Scientist: What kind of surface does this binder cover?

Colleague: A patch of helices and surrounding loops, mixing aromatic and aliphatic side chains with acidic ones, on a tyrosinase copper-binding domain-containing protein from Metarhizium. None of these binders has been made or tested, so every structure and outcome is a prediction.

Scientist: The target sequence, possibly one domain of the protein, is MFLPYHRYLIYLYEKSLQDLCQYKDILPYWDWGLDWEDPTKSAIWDPVTGFGGDGDPEGPASVGWGSCVKDGPFADYEVLFYDFIPKLHCLSRGFGRYYKKPFPGDAFAPAAIQEVLDQLTFWNFTNAIELGPHDAIPNNICGDFFFLEAPNDPVFFLHHANLDRLWWTWQQKTQERIWEYNGLGNSSTFQSASLEDVLHMEGLGPDVKVRDVMHTNSGMFCPVATEEAIH

The starting minibinder is SRRERIIEKKIEIAKKNGNEYMENKYEGLLVVAKSPNIDFTIFQLLLLAVKLYEYRESTKDKKLKKRIKEAMERISFVLEFLQ

Co-folded model of the target and the binder:
């Protein structure tokens, strides 16, 4: 349920920004395929127009091989949770610190993206996008983004908006792909994937079926991140 | 506020009982409760709970599933005090 789950999560995130914060634009996506040569130079990190940059290497250490982000709109942000427990900390980033190498863009270069889009089945597409561009971003931003608490970093939603855009692009290749959903629906029970599988949202929004999120032009969805790229 | 006073009272009780774990837990909760954007903080905790649930359903590791379940219960604890 990786792709349908995050598609619905992005929808609920955008809707909540509109309802609670009077957000009037659509949620942008991070077009990291344009930033692949040096992801650290992306406009997404700009302290005035973006989300702030790398954690300050001279500042306090934080979580996930990162240090506090001290610029941009989240410089004073207090995050409550990390590593499965309440742990008050600053927003944490650490570009390239886990692997101790410059942040590589190879996994989301245009050729790598095209290889993902060329996959012939939903199962192969899902595996290729997850092991490729999906994993490359968190593992090299580090900090809050590094592990299961990645939604602590707002850039998480722009990353997943671009992944959803690639899935939508893959779905347009043929009419049959719009409804193609296969593989494991629940890996712990080994049940086959079904359009009737339920996406449980834990009170963030109503539970829906996978079928309800397959077509982005349905009454439930507007196209998310189709109009605005950040690079 | 009423929420802040309730949390402060619980911190006092934890201190009197020598319960550092609960003292630190409620001190963290007090900071969150004083946040100038508490609705945004609640929203972020809900987003985290959803992500933890998704990962719990995708992993085969029973120990990790249990840790994730306990983490989700801790998030619910914070949400109950903030609502």
């Amino acid at each position: 349920m990786f792709l349908p789950y995050h598609r619905y999560l992005i929808y609920l995130y955008e809707k909540s920004l509109q309802d609670l914060c009077q957000y009037k634009d659509i949620l942008p996506y991070w077009d990291w395929g344009l930033d692949w040569e040096d992801p650290t130079k992306s406009a997404i990190w700009d302290p005035v127009t973006g989300f702030g940059g790398d954690g300050d290497p001279e500042g306090p250490a934080s979580v996930g091989w990162g240090s506090c982000v001290k610029d941009g709109p989240f410089a004073d942000y207090e995050v409550l949770f990390y590593d499965f427990i309440p742990k008050l900390h600053c927003l944490s980033r650490g570009f390239g610190r886990y692997y101790k190498k410059p942040f590589p863009g190879d996994a989301f270069a245009p050729a790598a993206i095209q290889e993902v889009l060329d996959q012939l089945t939903f199962w192969n597409f899902t595996n290729a996008i997850e092991l490729g561009p999906h994993d490359a971003i968190p593992n090299n931003i580090c900090g809050d983004f590094f592990f299961l608490e990645a939604p602590n970093d707002p850039v998480f939603f722009l990353h997943h908006a671009n992944l959803d855009r690639l899935w939508w692009t893959w779905q347009q290749k043929t009419q049959e792909r719009i409804w193609e959903y296969n593989g494991l629906g629940n890996s712990s029970t080994f049940q086959s994937a079904s359009l009737e599988d339920v996406l449980h949202m834990e009170g963030l929004g109503p539970d829906v079926k996978v079928r309800d999120v397959m077509h982005t032009n349905s009454g439930m969805f507007c196209p998310v991140a189709t109009e605005e790229a950040i690079h | 506020s009423r929420r802040e006073r309730i949390i402060e009272k619980k911190i006092e009780i934890a201190k009197k009982n020598g319960n550092e774990y609960m003292e630190n837990k409620y001190e963290g909760l007090l900071v969150v409760a004083k946040s100038p954007n508490i609705d945004f903080t609640i929203f972020q905790l809900l987003l985290l709970a959803v992500k933890l649930y998704e990962y719990r359903e995708s992993t085969k590791d029973k120990k990790l599933k249990k840790r994730i379940k306990e983490a989700m219960e801790r998030i619910s604890f914070v949400l109950e005090f903030l609502q």

How do they fit together?

Colleague: The binder's third helix lies across target helix residues such as Y5, H6 and Y13, while its fourth meets the target loop bearing F81 and F84. Each variant is compared with the parent sequence, the best design up to that point.

Scientist: Does K51L, in the binder's third helix, improve affinity?

Colleague: No, predicted affinity drops. Lysine hydrogen-bonds to target H6 and rests against target P151 and F156. With leucine, the complex has no reliable modelled arrangement. Leucine cannot make that hydrogen bond, which suggests the site needs a polar tip.

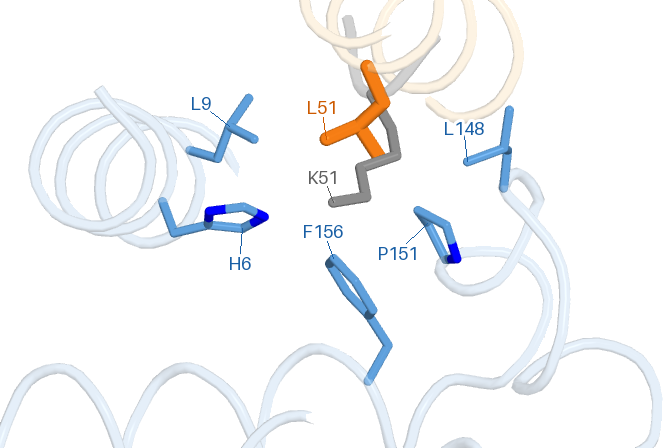
K51L near target H6, P151 and F156, with the old side chain gray, the new one orange and target residues blue. Dashes in these pictures mark polar contacts in a single prediction; the description keeps to bonds found in a majority of the models.

Scientist: How would you classify L47W with V50Y, in the same helix: enhancing, neutral or detrimental?

Colleague: Detrimental, by prediction. Binder L47 nestles against target Y13, F157 and L204, and binder V50 against target Y5, M201 and L204. With both replaced, the binder's placement becomes uncertain. Large rings may overcrowd this hydrophobic patch, though either could be responsible.

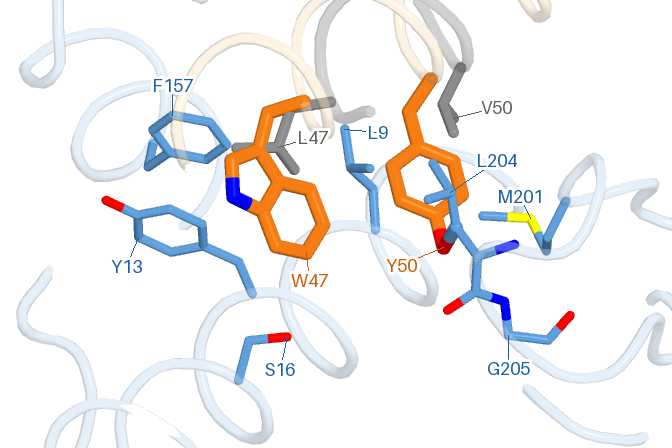
L47W and V50Y among target L9, Y13, F157, M201 and L204.

Scientist: Does F43I with Q44P, earlier in that helix, strengthen or weaken the complex?

Colleague: It is predicted to do neither. Phenylalanine touches target Y13, S16 and L204, while isoleucine touches S16 and L20. Proline gives up glutamine's hydrogen bond to target Y77 and only grazes it. New contacts from the binder's second helix to target P86 and L88 may compensate. The parent sequence stays.

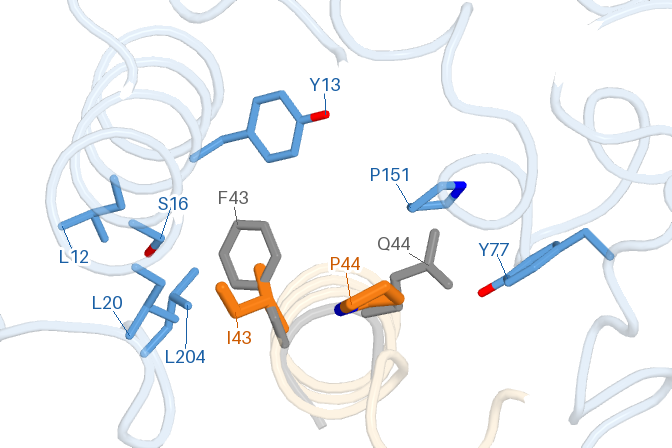
F43I and Q44P near target Y13, S16, L20 and Y77.

Scientist: Does the R67L variant, changed in the fourth helix, bind more tightly than the parent sequence?

Colleague: No, less tightly in the prediction. Arginine forms a salt bridge with target D83 and leans on target F84, and with leucine no dependable binding geometry emerges. The charge pair may help position the binder in this sequence.

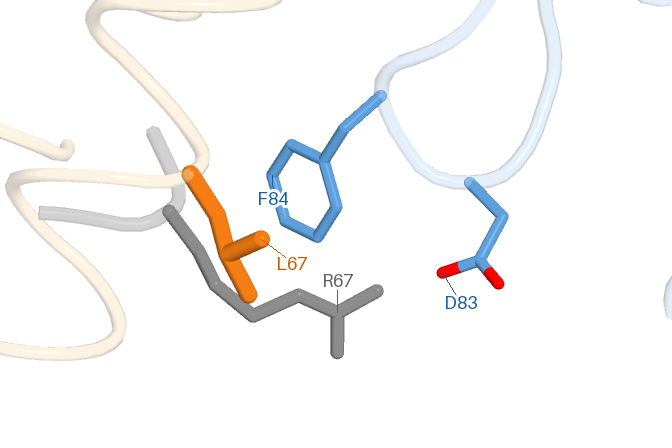
R67L beside target D83 and F84.

Scientist: What does F43L with K51Q do to recognition of the target?

Colleague: Predicted recognition improves, and this becomes the parent sequence. Leucine 43 trades target Y13 and L204 for L20, retaining S16. Glutamine 51 keeps the hydrogen bond to target H6 and the packing against P151 and F156. It plausibly supplies the polar tip that leucine lacked there, without lysine's charge, but neither mutation can take sole credit.

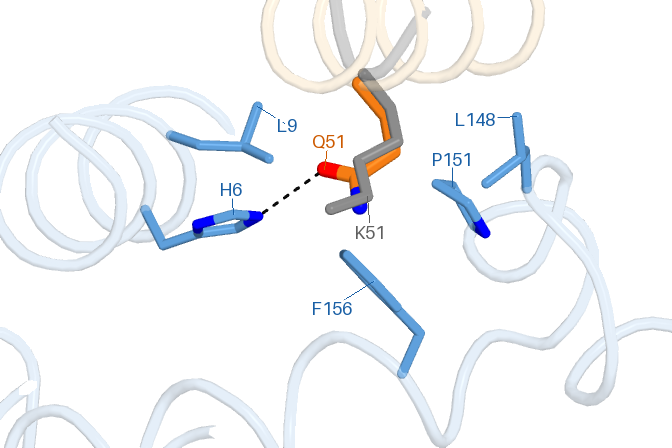
K51Q with target H6, P151 and F156.

Scientist: Does Y53R, in the third helix, raise affinity?

Colleague: Yes, computed affinity rises, and the mutation is carried forward. Tyrosine lies against target Y5, H200 and E202. Arginine leaves Y5 but keeps the others and forms a salt bridge with E202, while binder E57 gains a hydrogen bond to target Y5. A polar partner for that glutamate likely helps.

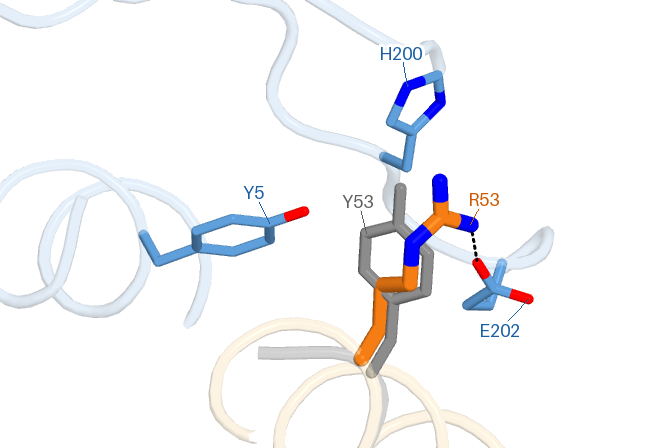
Y53R near target Y5, H200 and E202.

Scientist: Is D39G, at the start of that helix, enhancing, neutral or detrimental?

Colleague: Neutral in the prediction, so it is not kept. Aspartate touches target L20, and glycine scarcely reaches it. A carboxylate against a leucine probably contributes little.

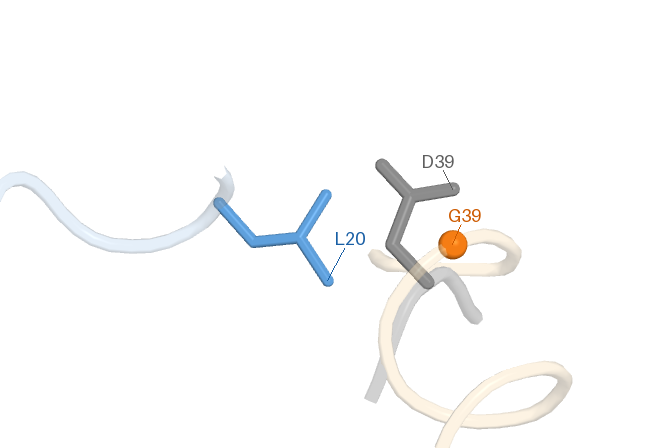
D39G beside target L20.

Scientist: Does V50I with E54N, in the middle of that helix, strengthen or weaken the complex?

Colleague: It weakens the modelled complex. Isoleucine keeps valine's target neighbours, Y5, L9, M201, E202 and L204. The shorter asparagine retains target Y5 but loses glutamate's contact with H6, and binder E57 loses its hydrogen bond to Y5. Crowding at 50 or reduced reach at 54 could explain it.

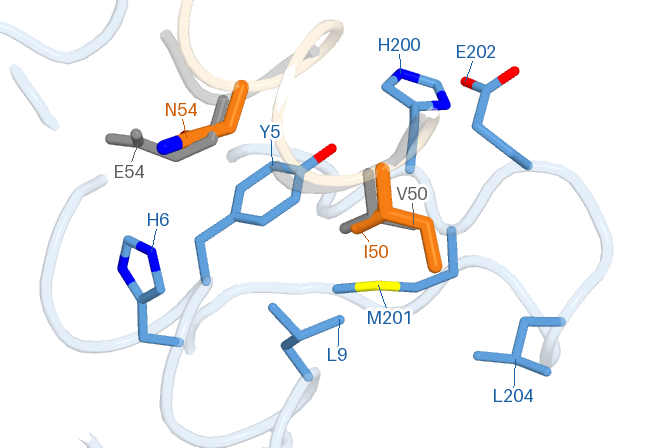
V50I and E54N among target Y5, H6, L9, M201 and L204.

Scientist: Does the L46Q variant, also changed in the third helix, bind more tightly?

Colleague: No, it is expected to bind about as tightly, and the parent sequence stands. Leucine covers target G203 and L204, while glutamine keeps only L204. The position may be exposed enough to accept a polar group.

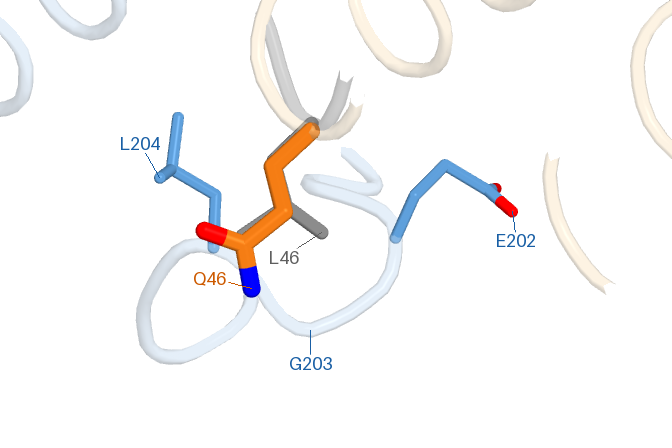
L46Q near target E202, G203 and L204.

Scientist: How do K25F, in the second helix, and L47M together affect recognition?

Colleague: Recognition is predicted to improve, and both join the parent sequence. Lysine 25 has no lasting target contact, whereas phenylalanine settles against target L80 and P86. Binder Y21 also gains a hydrogen bond to the P86 backbone. Methionine 47 keeps leucine's target partners, L9, Y13, F157 and L204. The added hydrophobic surface at 25 is an appealing explanation, but no variant separates the two mutations.

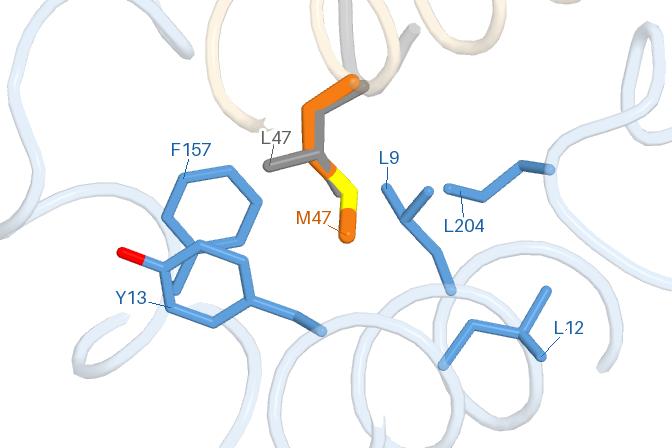
L47M among target L9, Y13, F157 and L204.

Scientist: Does L43N improve affinity?

Colleague: No, predicted affinity is steady, so leucine stays. It packs against target Y13, S16 and L17, while asparagine hydrogen-bonds to S16 and touches L20. The polar contact may offset the lost packing.

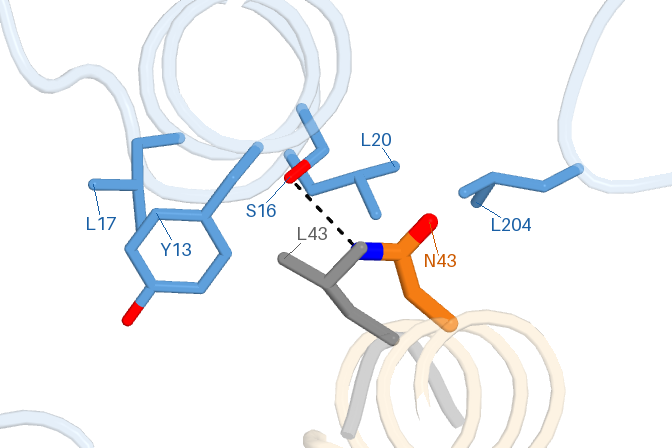
L43N near target Y13, S16, L17 and L20.

Scientist: How would you classify L48R, in the third helix?

Colleague: Strongly detrimental, by prediction. Leucine sits against target E149 and P151. Arginine loses P151 but forms a salt bridge with E149 and a hydrogen bond to the backbone of target L148. Meanwhile, binder Y21 loses its bond to target P86, binder F25 leaves target L80, and binder Q44 loses a bond to target Y13. Accommodating a long, charged side chain here may disturb the wider interface by more than a salt bridge repays.

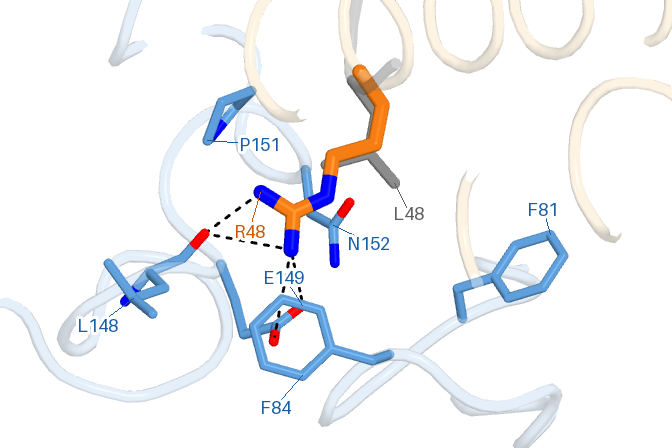
L48R near target L148, E149 and P151.

Scientist: Does R67L with I68T, both in the fourth helix, strengthen or weaken the complex?

Colleague: Neither, in the prediction, and they are not kept. Leucine loses the salt bridge to target D83 but stays on F84, while threonine largely gives up isoleucine's contact with F84. R67L alone was unfavorable earlier, so the bridge's value seems to depend on context. Either the changed parent sequence or I68T could account for the difference.

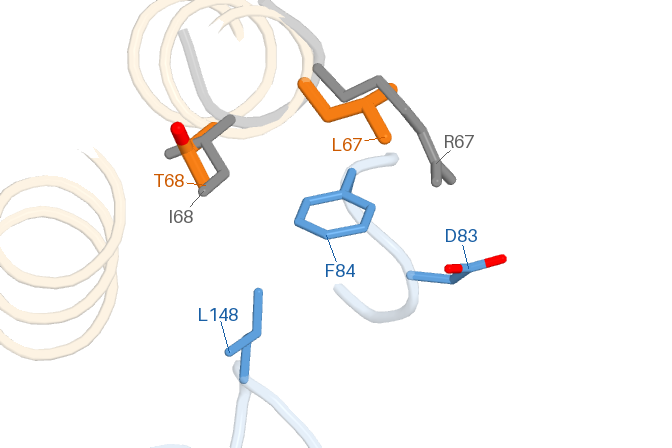
R67L and I68T near target D83, F84 and L148.

Scientist: Does the V32K variant, changed in the second helix, bind more tightly?

Colleague: Yes, more tightly as modelled, and it becomes the parent sequence. Valine hardly reaches target E78 and L80. Lysine lies along both and hydrogen-bonds to the E78 backbone. Its length probably lets it engage a loop that valine only brushes.

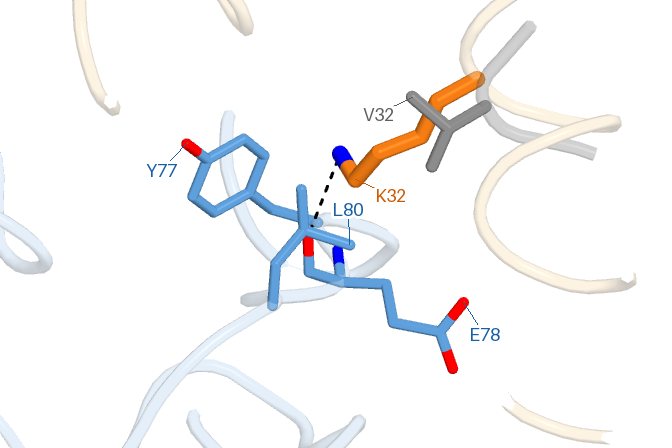
V32K beside target Y77, E78 and L80.

Scientist: What do V31R, in the second helix, and V78T, in the fourth, do to recognition?

Colleague: Predicted recognition looks essentially the same, so neither is kept. Valine 31 has no persistent contact, while arginine forms a salt bridge with target E78. Threonine 78 touches target F81, as valine does. An exposed salt bridge may gain little in competition with water.

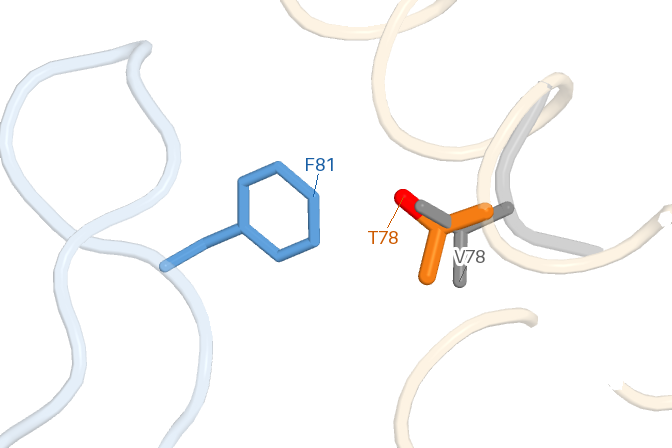
V78T beside target F81.

Scientist: Does S58N, at the end of the third helix, improve affinity?

Colleague: No, computed affinity holds level, and serine stays. Serine has a backbone hydrogen bond with target S187, while asparagine only skims target N186, S187 and S188. That peripheral bond appears dispensable.

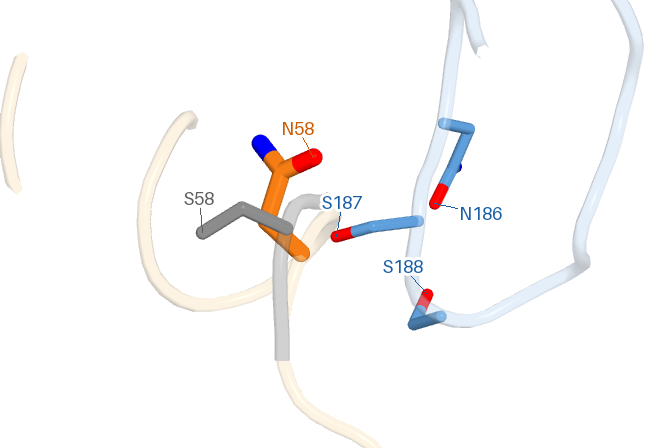
S58N near target N186, S187 and S188.

Scientist: Is R53S enhancing, neutral or detrimental?

Colleague: It is predicted to be neutral, so arginine remains. Serine loses the hydrogen bond to target H200 and the salt bridge to target E202, but hydrogen-bonds to E202 instead. Arginine's earlier advantage over tyrosine may therefore reflect a polar contact with E202, or removal of the ring, more than positive charge.

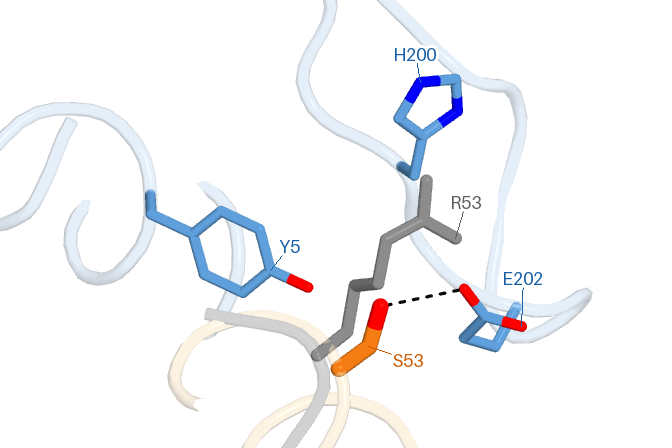
R53S near target Y5, H200 and E202.

Scientist: Does A49L, in the third helix, strengthen or weaken the complex?

Colleague: The prediction is that it does neither, and alanine stays. Both side chains touch only target E202, so the extra bulk apparently finds no hydrophobic partner.

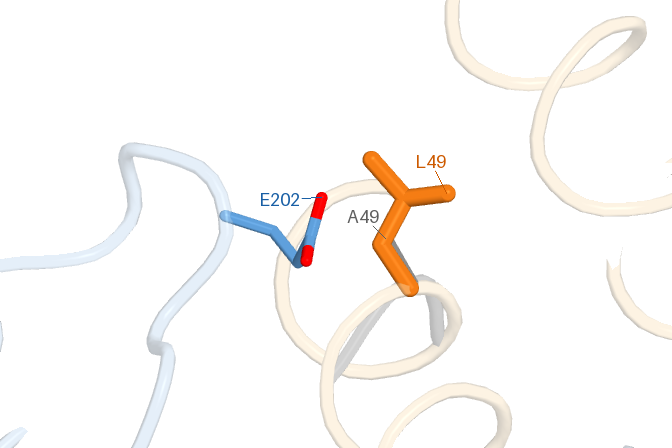
A49L beside target E202.

Scientist: Which design is best overall?

Colleague: The one carrying K25F, V32K, F43L, L47M, K51Q and Y53R. It is predicted to bind far better than the start, with a confidently modelled interface.

Its sequence is SRRERIIEKKIEIAKKNGNEYMENFYEGLLVKAKSPNIDFTILQLLMLAVQLREYRESTKDKKLKKRIKEAMERISFVLEFLQ

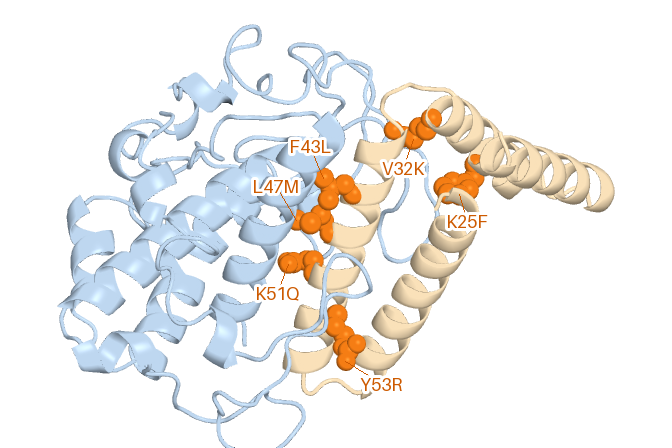
The final complex, with the target pale blue, the binder pale orange and side chains that differ from the start as orange spheres.

Scientist: So what does this target want from a binder?

Colleague: The predictions favor a moderately sized hydrophobic centre on the third helix: leucine or methionine at 47 against target Y13, F157 and L204, leucine at 48 by target P151, and valine at 50 by target Y5 and M201. Beside it, they favor a hydrogen-bonding side chain at 51 for target H6 and a polar partner at 53 for target E202.

On the second helix, they favor lysine at 32 reaching target E78 and, with its credit shared, phenylalanine at 25 over target L80 and P86. The fourth helix covers target F81 and F84, with arginine the safer choice at 67. Binder positions 39, 43, 46, 49 and 58 look tolerant of the changes tried.

The predictions argue against leucine at 51, large rings at 47 and 50 together, V50I paired with E54N, and above all arginine at 48. A new salt bridge is no guarantee of better predicted binding.